Side-chain swaps in a minibinder against an MXAN-0049 immunity protein

A tryptophan on a loop marks this site, surrounded by aliphatic side chains and many acidic ones. The target is a bacterial Immunity MXAN-0049 protein domain-containing protein, or possibly one domain of it, and the binder is a 68-residue minibinder that meets it with two helices.

Target sequence: MKYYIMRQYTLIEGSPAIDGVPDNVDSLEWIQGKAMTNPSDEGPLILDLALESGDYRGDIIDGFLTLYSDELKDALEKFGIDNVKFYPVRLRDQDTNETEGGYWLANILGLLDCVDLNKSKVKPWTTGIGYDFLSMVIDESKTNGLKIFRLKDDPTKVIISEEVKAHLESSDCLYGVELTLTEDYSDW

Starting binder: MSFRLRLLLFLLVRFFRDARRRFIFNSGNPKAIKILVQRYGREFKRLTKAIEEEEEEEEEEEEEEEEE

This is the structural model for those sequences.
């Protein structure tokens, strides 16, 4: 089965970015593939748009927290994805203090040890604690049947299966989103 | 090394990769570059502070185990 890395495509004029992380959110909880403290107990989580942000609005905004649009959330749920927890977010313009909706903090439940290092091409870091990918091969037998997940070998990466990719492409929910076949992916 | 420190190092590597891409994309725009330098400077300080705090927490946990 083919797998794809899904992330924000940031090389667009006016691309948004999030400035910082709220004090009430542990930025490490959301990448561990497990339940997190609810950051929206008292209402939507307010996140500041970075000052270089323009007017472009795509379906993913990546930073220390990962945000999916209403459209991407709805498409994933319609496909039957049940291992992503969504928390409401509002984006605040730091100059005007006006807020906008349309985004959710996405906590992906699943941190999988499913990279086939024997078939992958990697360059170890000089520290010995990680490596750069030159090509990534996923072992389907170790995915536990999940179709969206994070990697234990690099928790900052989000992987989707080919059938999820096909569904999302047909759902008009991938604006400003980069999908790369894992076997073609390079960290360089 | 603790799991949390390892996660912070992955975030730091991602930070440098993202910065490189954005600086290249904006290389012909001095105003955009100035804004990016300021934001990435703040984010680097945030990450290094978080790393220092995790190292201090690990040191405190080791001291408590030794005293017991």
């Amino acid at each position: 089965m083919k797998y794809y890395i899904m992330r924000q495509y940031t090389l667009i004029e006016g691309s948004p970015a999030i400035d910082g992380v709220p004090d009430n959110v542990d930025s490490l909880e959301w990448i561990q593939g497990k339940a997190m403290t609810n950051p929206s107990d008292e209402g939507p989580l307010i996140l500041d748009l970075a000052l270089e942000s323009g007017d472009y609005r795509g379906d993913i905004i990546d930073g220390f927290l990962t945000l999916y649009s209403d459209e991407l959330k709805d498409a994933l749920e319609k496909f039957g994805i049940d291992n992503v927890k969504f928390y409401p977010v509002r984006l605040r313009d730091q100059d005007t203090n006006e807020t906008e909706g349309g985004y959710w903090l996405a906590n992906i439940l699943g941190l999988l040890d499913c990279v086939d290092l024997n078939k992958s091409k990697v360059k170890p870091w000089t520290t010995g604690i990680g490596y750069d990918f030159l090509s990534m091969v996923i072992d389907e037998s170790k995915t536990n049947g999940l179709k969206i997940f994070r990697l234990k070998d690099d928790p900052t990466k989000v992987i989707i299966s080919e059938e999820v990719k096909a569904h999302l492409e047909s759902s008009d929910c991938l604006y400003g989103v980069e999908l790369t076949l894992t076997e073609d992916y390079s960290d360089w | 090394m603790s799991f949390r420190l390892r996660l912070l190092l992955f975030l730091l590597v991602r930070f440098f990769r993202d910065a490189r891409r954005r600086f290249i994309f904006n290389s012909g725009n001095p105003k955009a570059i100035k804004i990016l330098v300021q934001r990435y400077g703040r984010e680097f300080k945030r990450l290094t502070k978080a790393i220092e705090e995790e190292e201090e927490e690990e040191e405190e946990e080791e001291e408590e185990e030794e005293e017991e």

Every structure and effect reported here comes from computation, and none has been measured. Each variant is built on and compared with the reference, the best design so far, which begins as the starting binder.

When introduced into this binder, L7V, L8E and R22F are predicted to impair binding severely. In the reference, binder Leu7 nestles among target Leu28, Ile31, Gln32 and Pro155, binder Leu8 also touches Leu28, and binder Arg22 rests on target Thr10. Valine shortens the reach into this largely nonpolar patch and glutamate puts a charge beside it. Either could hurt, but the variant cannot be placed reliably enough to tell.

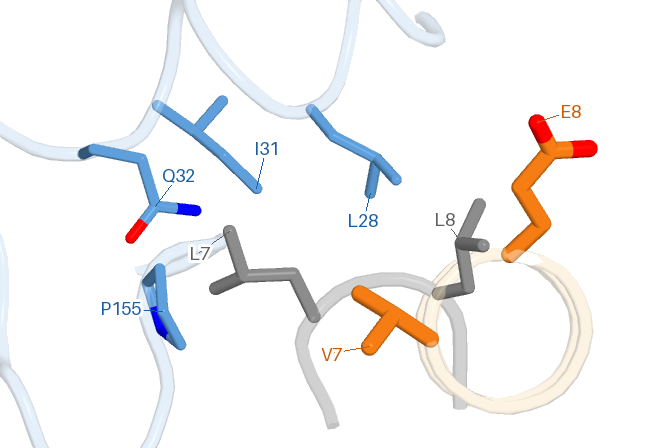
L7V and L8E near target Leu28, Ile31, Gln32 and Pro155, with old side chains gray, new ones orange and target residues blue. Only one of the repeated predictions is pictured each time, with dashes for its possible hydrogen bonds; the description keeps to bonds found in a majority of the models.

With R14K and F15H in place, the binder is predicted to underperform the reference. Binder Arg14 forms a salt bridge with target Asp62 and a hydrogen bond to the Gly63 backbone. The lysine turns instead to target Asp132, Asp154 and Asp187, close to the like-charged Lys157. The histidine reaches target Gly63 and Phe64, where binder Phe15 had no steady contact. The whole pose shifts, and the new salt bridges bring no net gain.

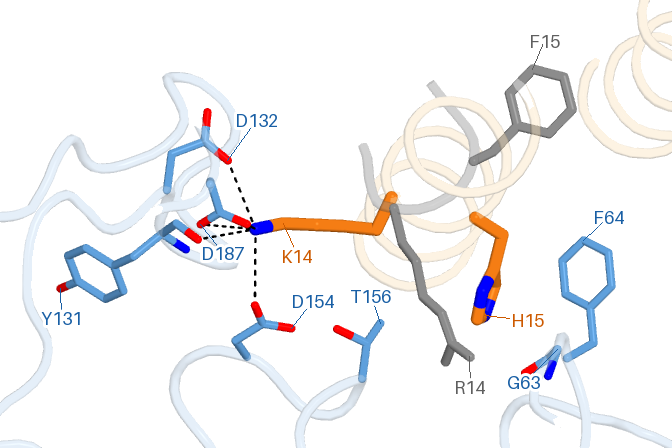
R14K and F15H with target Gly63, Phe64, Asp132, Asp154 and Asp187.

With R4I, L8V and L36F applied, binding is presumably much reduced, and the model finds no dependable placement. Binder Arg4 pairs with target Asp26 and joins binder Leu8 against target Leu28, while binder Leu36 touches target Glu52. Isoleucine cannot keep the salt bridge, and both it and valine favor a helix less than the residues they replace.

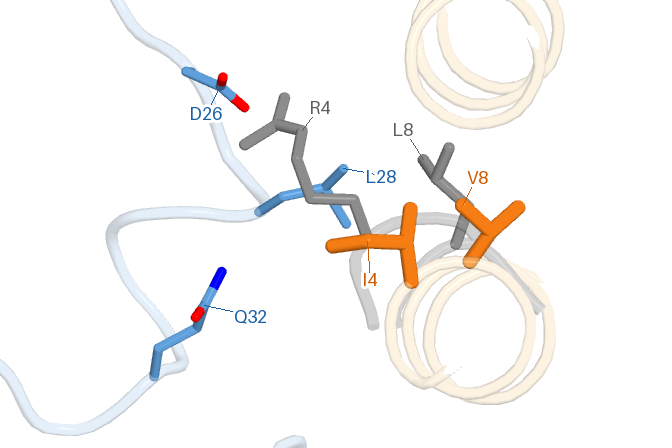
R4I and L8V beside target Asp26, Leu28 and Gln32.

If the binder takes on R14P and R20V, its engagement with the target will likely be badly impaired. The complex becomes uncertain. Binder Arg20 only grazes target Asp187 and Trp188, so suspicion falls on the proline, which cannot make Arg14's bonds to target Asp62 and Gly63 and would probably kink the first helix.

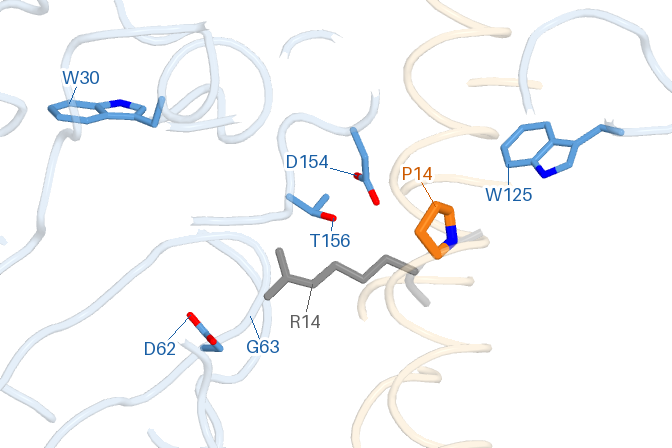
R14P near target Asp62, Gly63 and Thr156.

If the binder is given L7F and F10Y, it will likely bind the target far worse. No trustworthy pose emerges. Binder Phe10 lies among target Trp125, Asp153, Asp154 and Pro155, where an added hydroxyl may lack room or a partner. A ring at binder position 7 may also crowd the space that leucine fills by target Ile31 and Gln32.

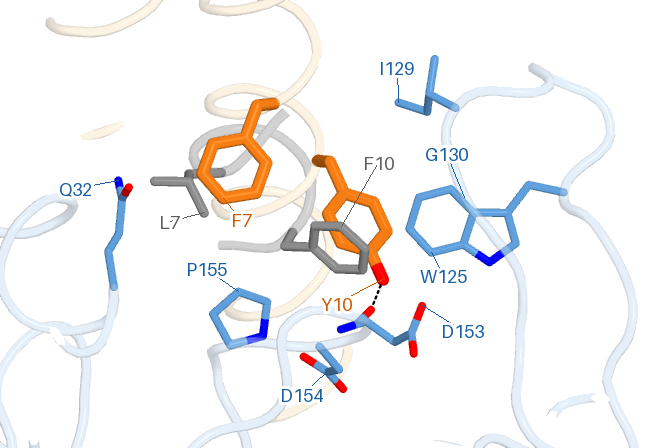
L7F and F10Y among target Gln32, Trp125, Asp153, Asp154 and Pro155.

When introduced together, R6F and I35K are predicted to improve binding. Binder Arg6 hydrogen-bonds to the backbone of target Ile129 and Lys152, whereas phenylalanine lies against Ile129 and Pro155, nonpolar surfaces that suit a ring. Binder Lys35 keeps the isoleucine's contact with target Glu52 and adds a hydrogen bond to the Leu51 backbone. Either swap could supply the gain, and both enter the reference.

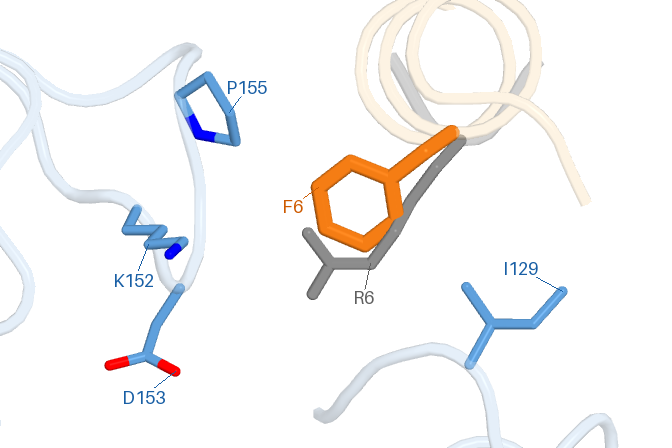
R6F beside target Ile129, Lys152 and Pro155.

With R21V, E43H and R46N in place, the binder is expected to fall far short of the reference, with no clear binding mode. Valine cannot keep binder Arg21's salt bridge to target Glu178, although it ends a like-charge approach to target Arg7. Histidine similarly removes binder Glu43's negative charge from beside target Asp19, and binder Arg46 merely brushes target Gly20 and Val21. This mixed picture does not explain so large a loss.

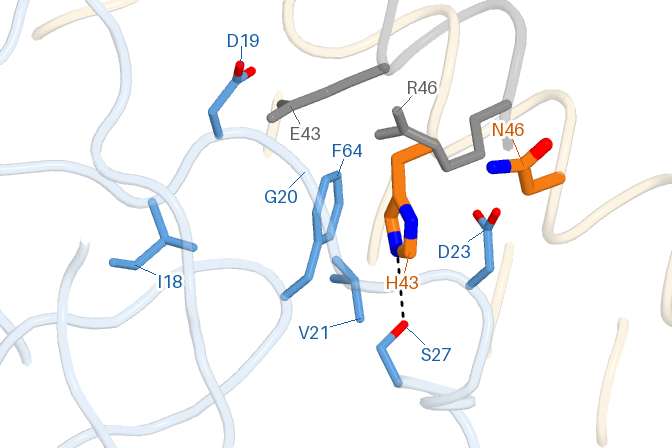
E43H and R46N near target Asp19, Gly20, Val21 and Phe64.

With L11M, R39F and R42K applied, binding is presumably enhanced. Binder Leu11 touches only target Ile31 in the current reference, while the longer methionine also reaches Phe64. Binder Phe39 gives up the arginine's salt bridge to target Glu52 but lies against Ala17, Ala50 and Glu52. Binder Lys42 pairs with both Asp19 and Glu52 of the target, where arginine paired with Asp19 alone. The lysine plausibly takes over the charge pairing as the ring covers the alanines. All three swaps carry forward.

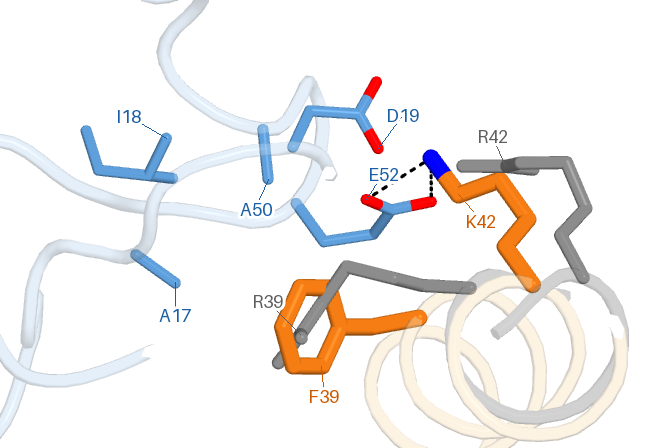
R39F and R42K with target Ala17, Asp19, Ala50 and Glu52.

If the binder takes on R14Y, Q38N and R46K, its engagement will likely be greatly weakened, and its position is left unresolved. Binder Arg46 now pairs with target Asp19 and touches Gly20 and Phe64, contacts that lysine may not reproduce despite its charge. Tyrosine puts an uncharged ring where binder Arg14 bonds to the target Gly63 backbone, and asparagine shortens binder Gln38's reach toward target Glu52.

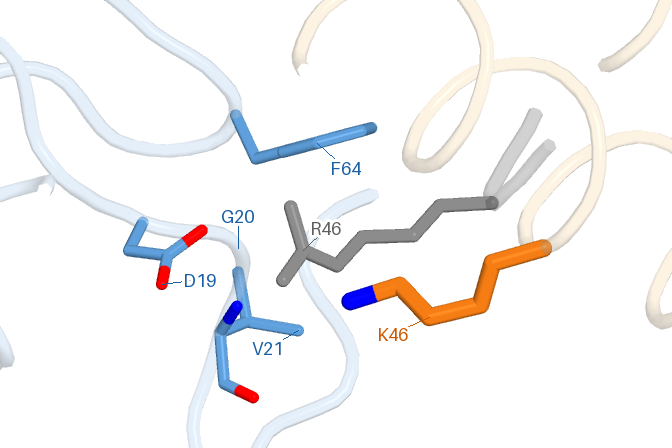
R46K, laid onto the reference pose, near target Asp19, Gly20 and Phe64.

If the binder is given R17Y, D18S and K42N, it will likely bind much more weakly. The model cannot settle on a complex. Binder Arg17 bridges target Asp132 and Asp187, and binder Lys42 bridges target Asp19 and Glu52, while binder Asp18 has no steady partner. Stripping positive charge from both acidic patches is the probable cause.

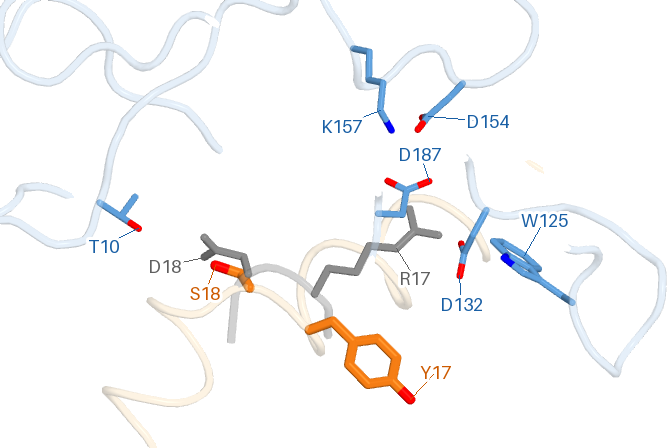
R17Y and D18S near target Asp132, Lys157 and Asp187.

When introduced into the reference, R4L, L8V and F10Y are predicted to weaken binding sharply, leaving no credible pose. Leucine forfeits binder Arg4's salt bridges, now to target Asp26 and Glu29. Valine again trims the side chain facing target Leu28, and tyrosine again adds a hydroxyl near target Trp125. The repetition counts against these changes, though none is tested alone.

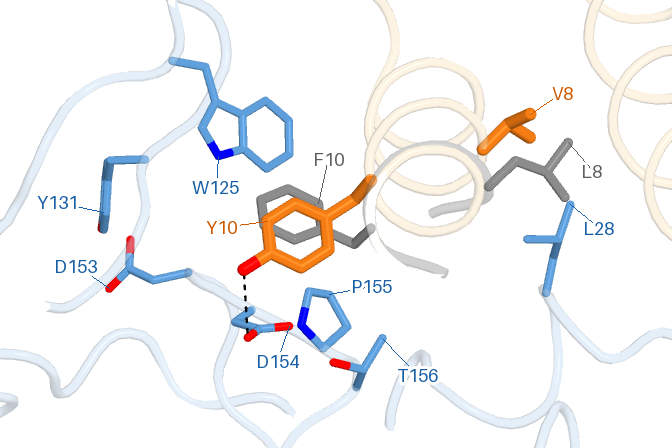
L8V and F10Y with target Leu28, Trp125, Asp154 and Pro155.

With R17I, E43I and R46M in place, the binder is predicted to trail the reference by a wide margin, and its placement is unreliable. These nonpolar side chains cannot replace binder Arg17's salt bridges to target Asp132 and Asp187, binder Arg46's to target Asp19, or binder Glu43's hydrogen bond to the target Gly20 backbone. Any relief from repulsion between Glu43 and Asp19 seems to be outweighed.

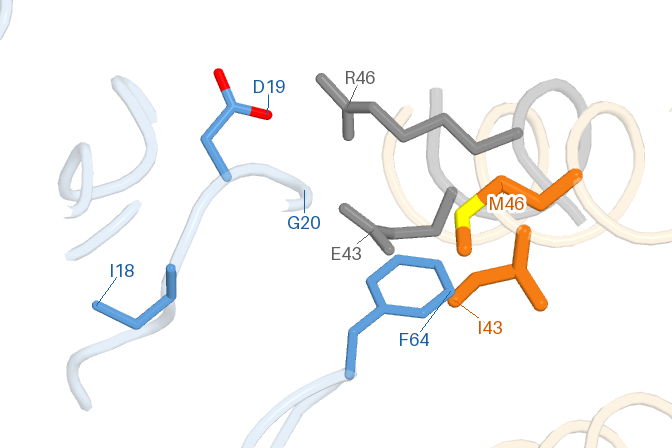
E43I and R46M, laid onto the reference pose, by target Asp19, Gly20 and Phe64.

With D18A and R46E applied, binding is presumably far weaker, and no convincing complex forms in the model. Binder Asp18 has no regular target contact, which points to the charge reversal. A glutamate at position 46 would repel target Asp19 where arginine attracts it, adding to the negative charge of binder Glu43 nearby.

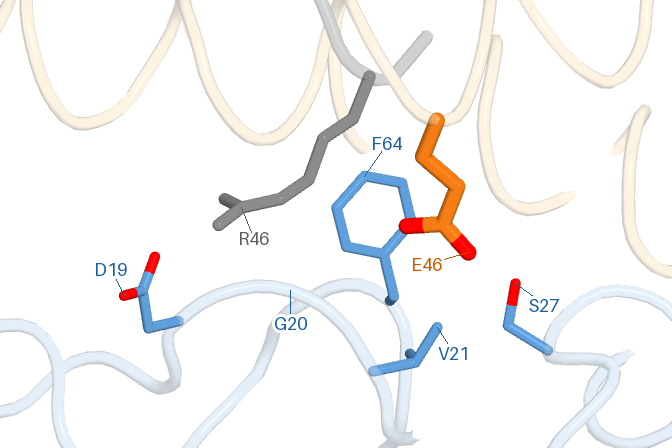
R46E, laid onto the reference pose, near target Asp19, Gly20 and Phe64.

If the binder takes on R14K, N26F and E43Q, its engagement will likely be enhanced. Binder Gln43 keeps the glutamate's contacts with target Gly20 and Phe64 and replaces repulsion from Asp19 with a hydrogen bond. Binder Phe26 reaches target Glu13, where asparagine had no lasting contact. Binder Lys14 retains the arginine's contacts with target Gly63 and Thr156, and binder Phe15 settles against Gly63 and Phe64. R14K also appeared in a weaker variant, so its effect may be small or depend on its neighbors. All three swaps join the reference.

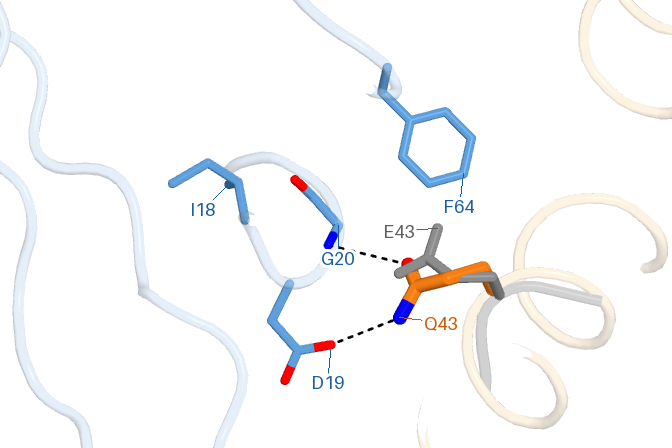
E43Q beside target Asp19, Gly20 and Phe64.

If the binder is given F6M and Q38A, it will likely bind the target about as well as before. Binder Met6 keeps the phenylalanine's contact with target Ile129 but loses Pro155, and binder Ala38 still touches target Glu52. Small gains by binder Phe10 may offset the loss. The reference stays unchanged.

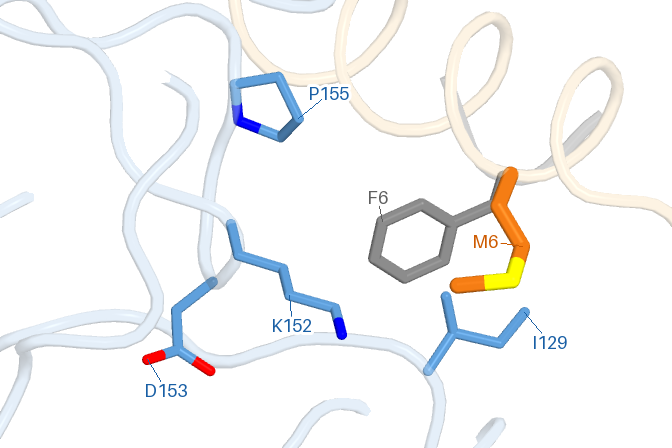
F6M near target Ile129 and Pro155.

The best design carries R6F, L11M, R14K, N26F, I35K, R39F, R42K and E43Q. It has a confidently modelled interface and is predicted to bind far better than the starting binder.

Final binder: MSFRLFLLLFMLVKFFRDARRRFIFFSGNPKAIKKLVQFYGKQFKRLTKAIEEEEEEEEEEEEEEEEE

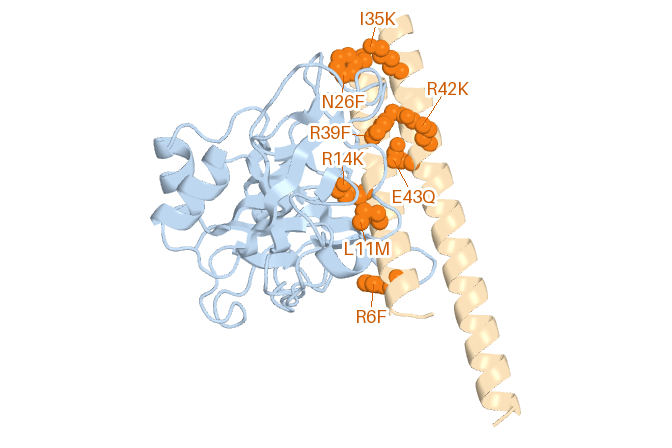
The final complex, with the target pale blue, the binder pale orange and side chains that differ from the start as orange spheres.

The predictions favor nonpolar contacts flanked by positive charge, although the swaps come in groups and each position's role is inferred. On the binder's first helix, that means leucines at 7 and 8 against target Leu28, phenylalanine at 10 against Trp125, and methionine at 11 reaching Ile31 and Phe64. Position 6 accepts phenylalanine or methionine against target Ile129. Arginines at 4, 17 and 21 meet the target's acids, and lysine or arginine at 14 bonds to the target Gly63 backbone.

On the second helix, the predictions favor phenylalanine at 39 over target Ala17 and Ala50, lysine at 42 between Asp19 and Glu52, and glutamine at 43 with arginine at 46 facing Asp19. They argue against acidic side chains near target Asp19 or Leu28, uncharged replacements for binder residues 4, 17, 42 and 46, proline in the first helix, and changes of size or polarity at binder positions 7, 8 and 10.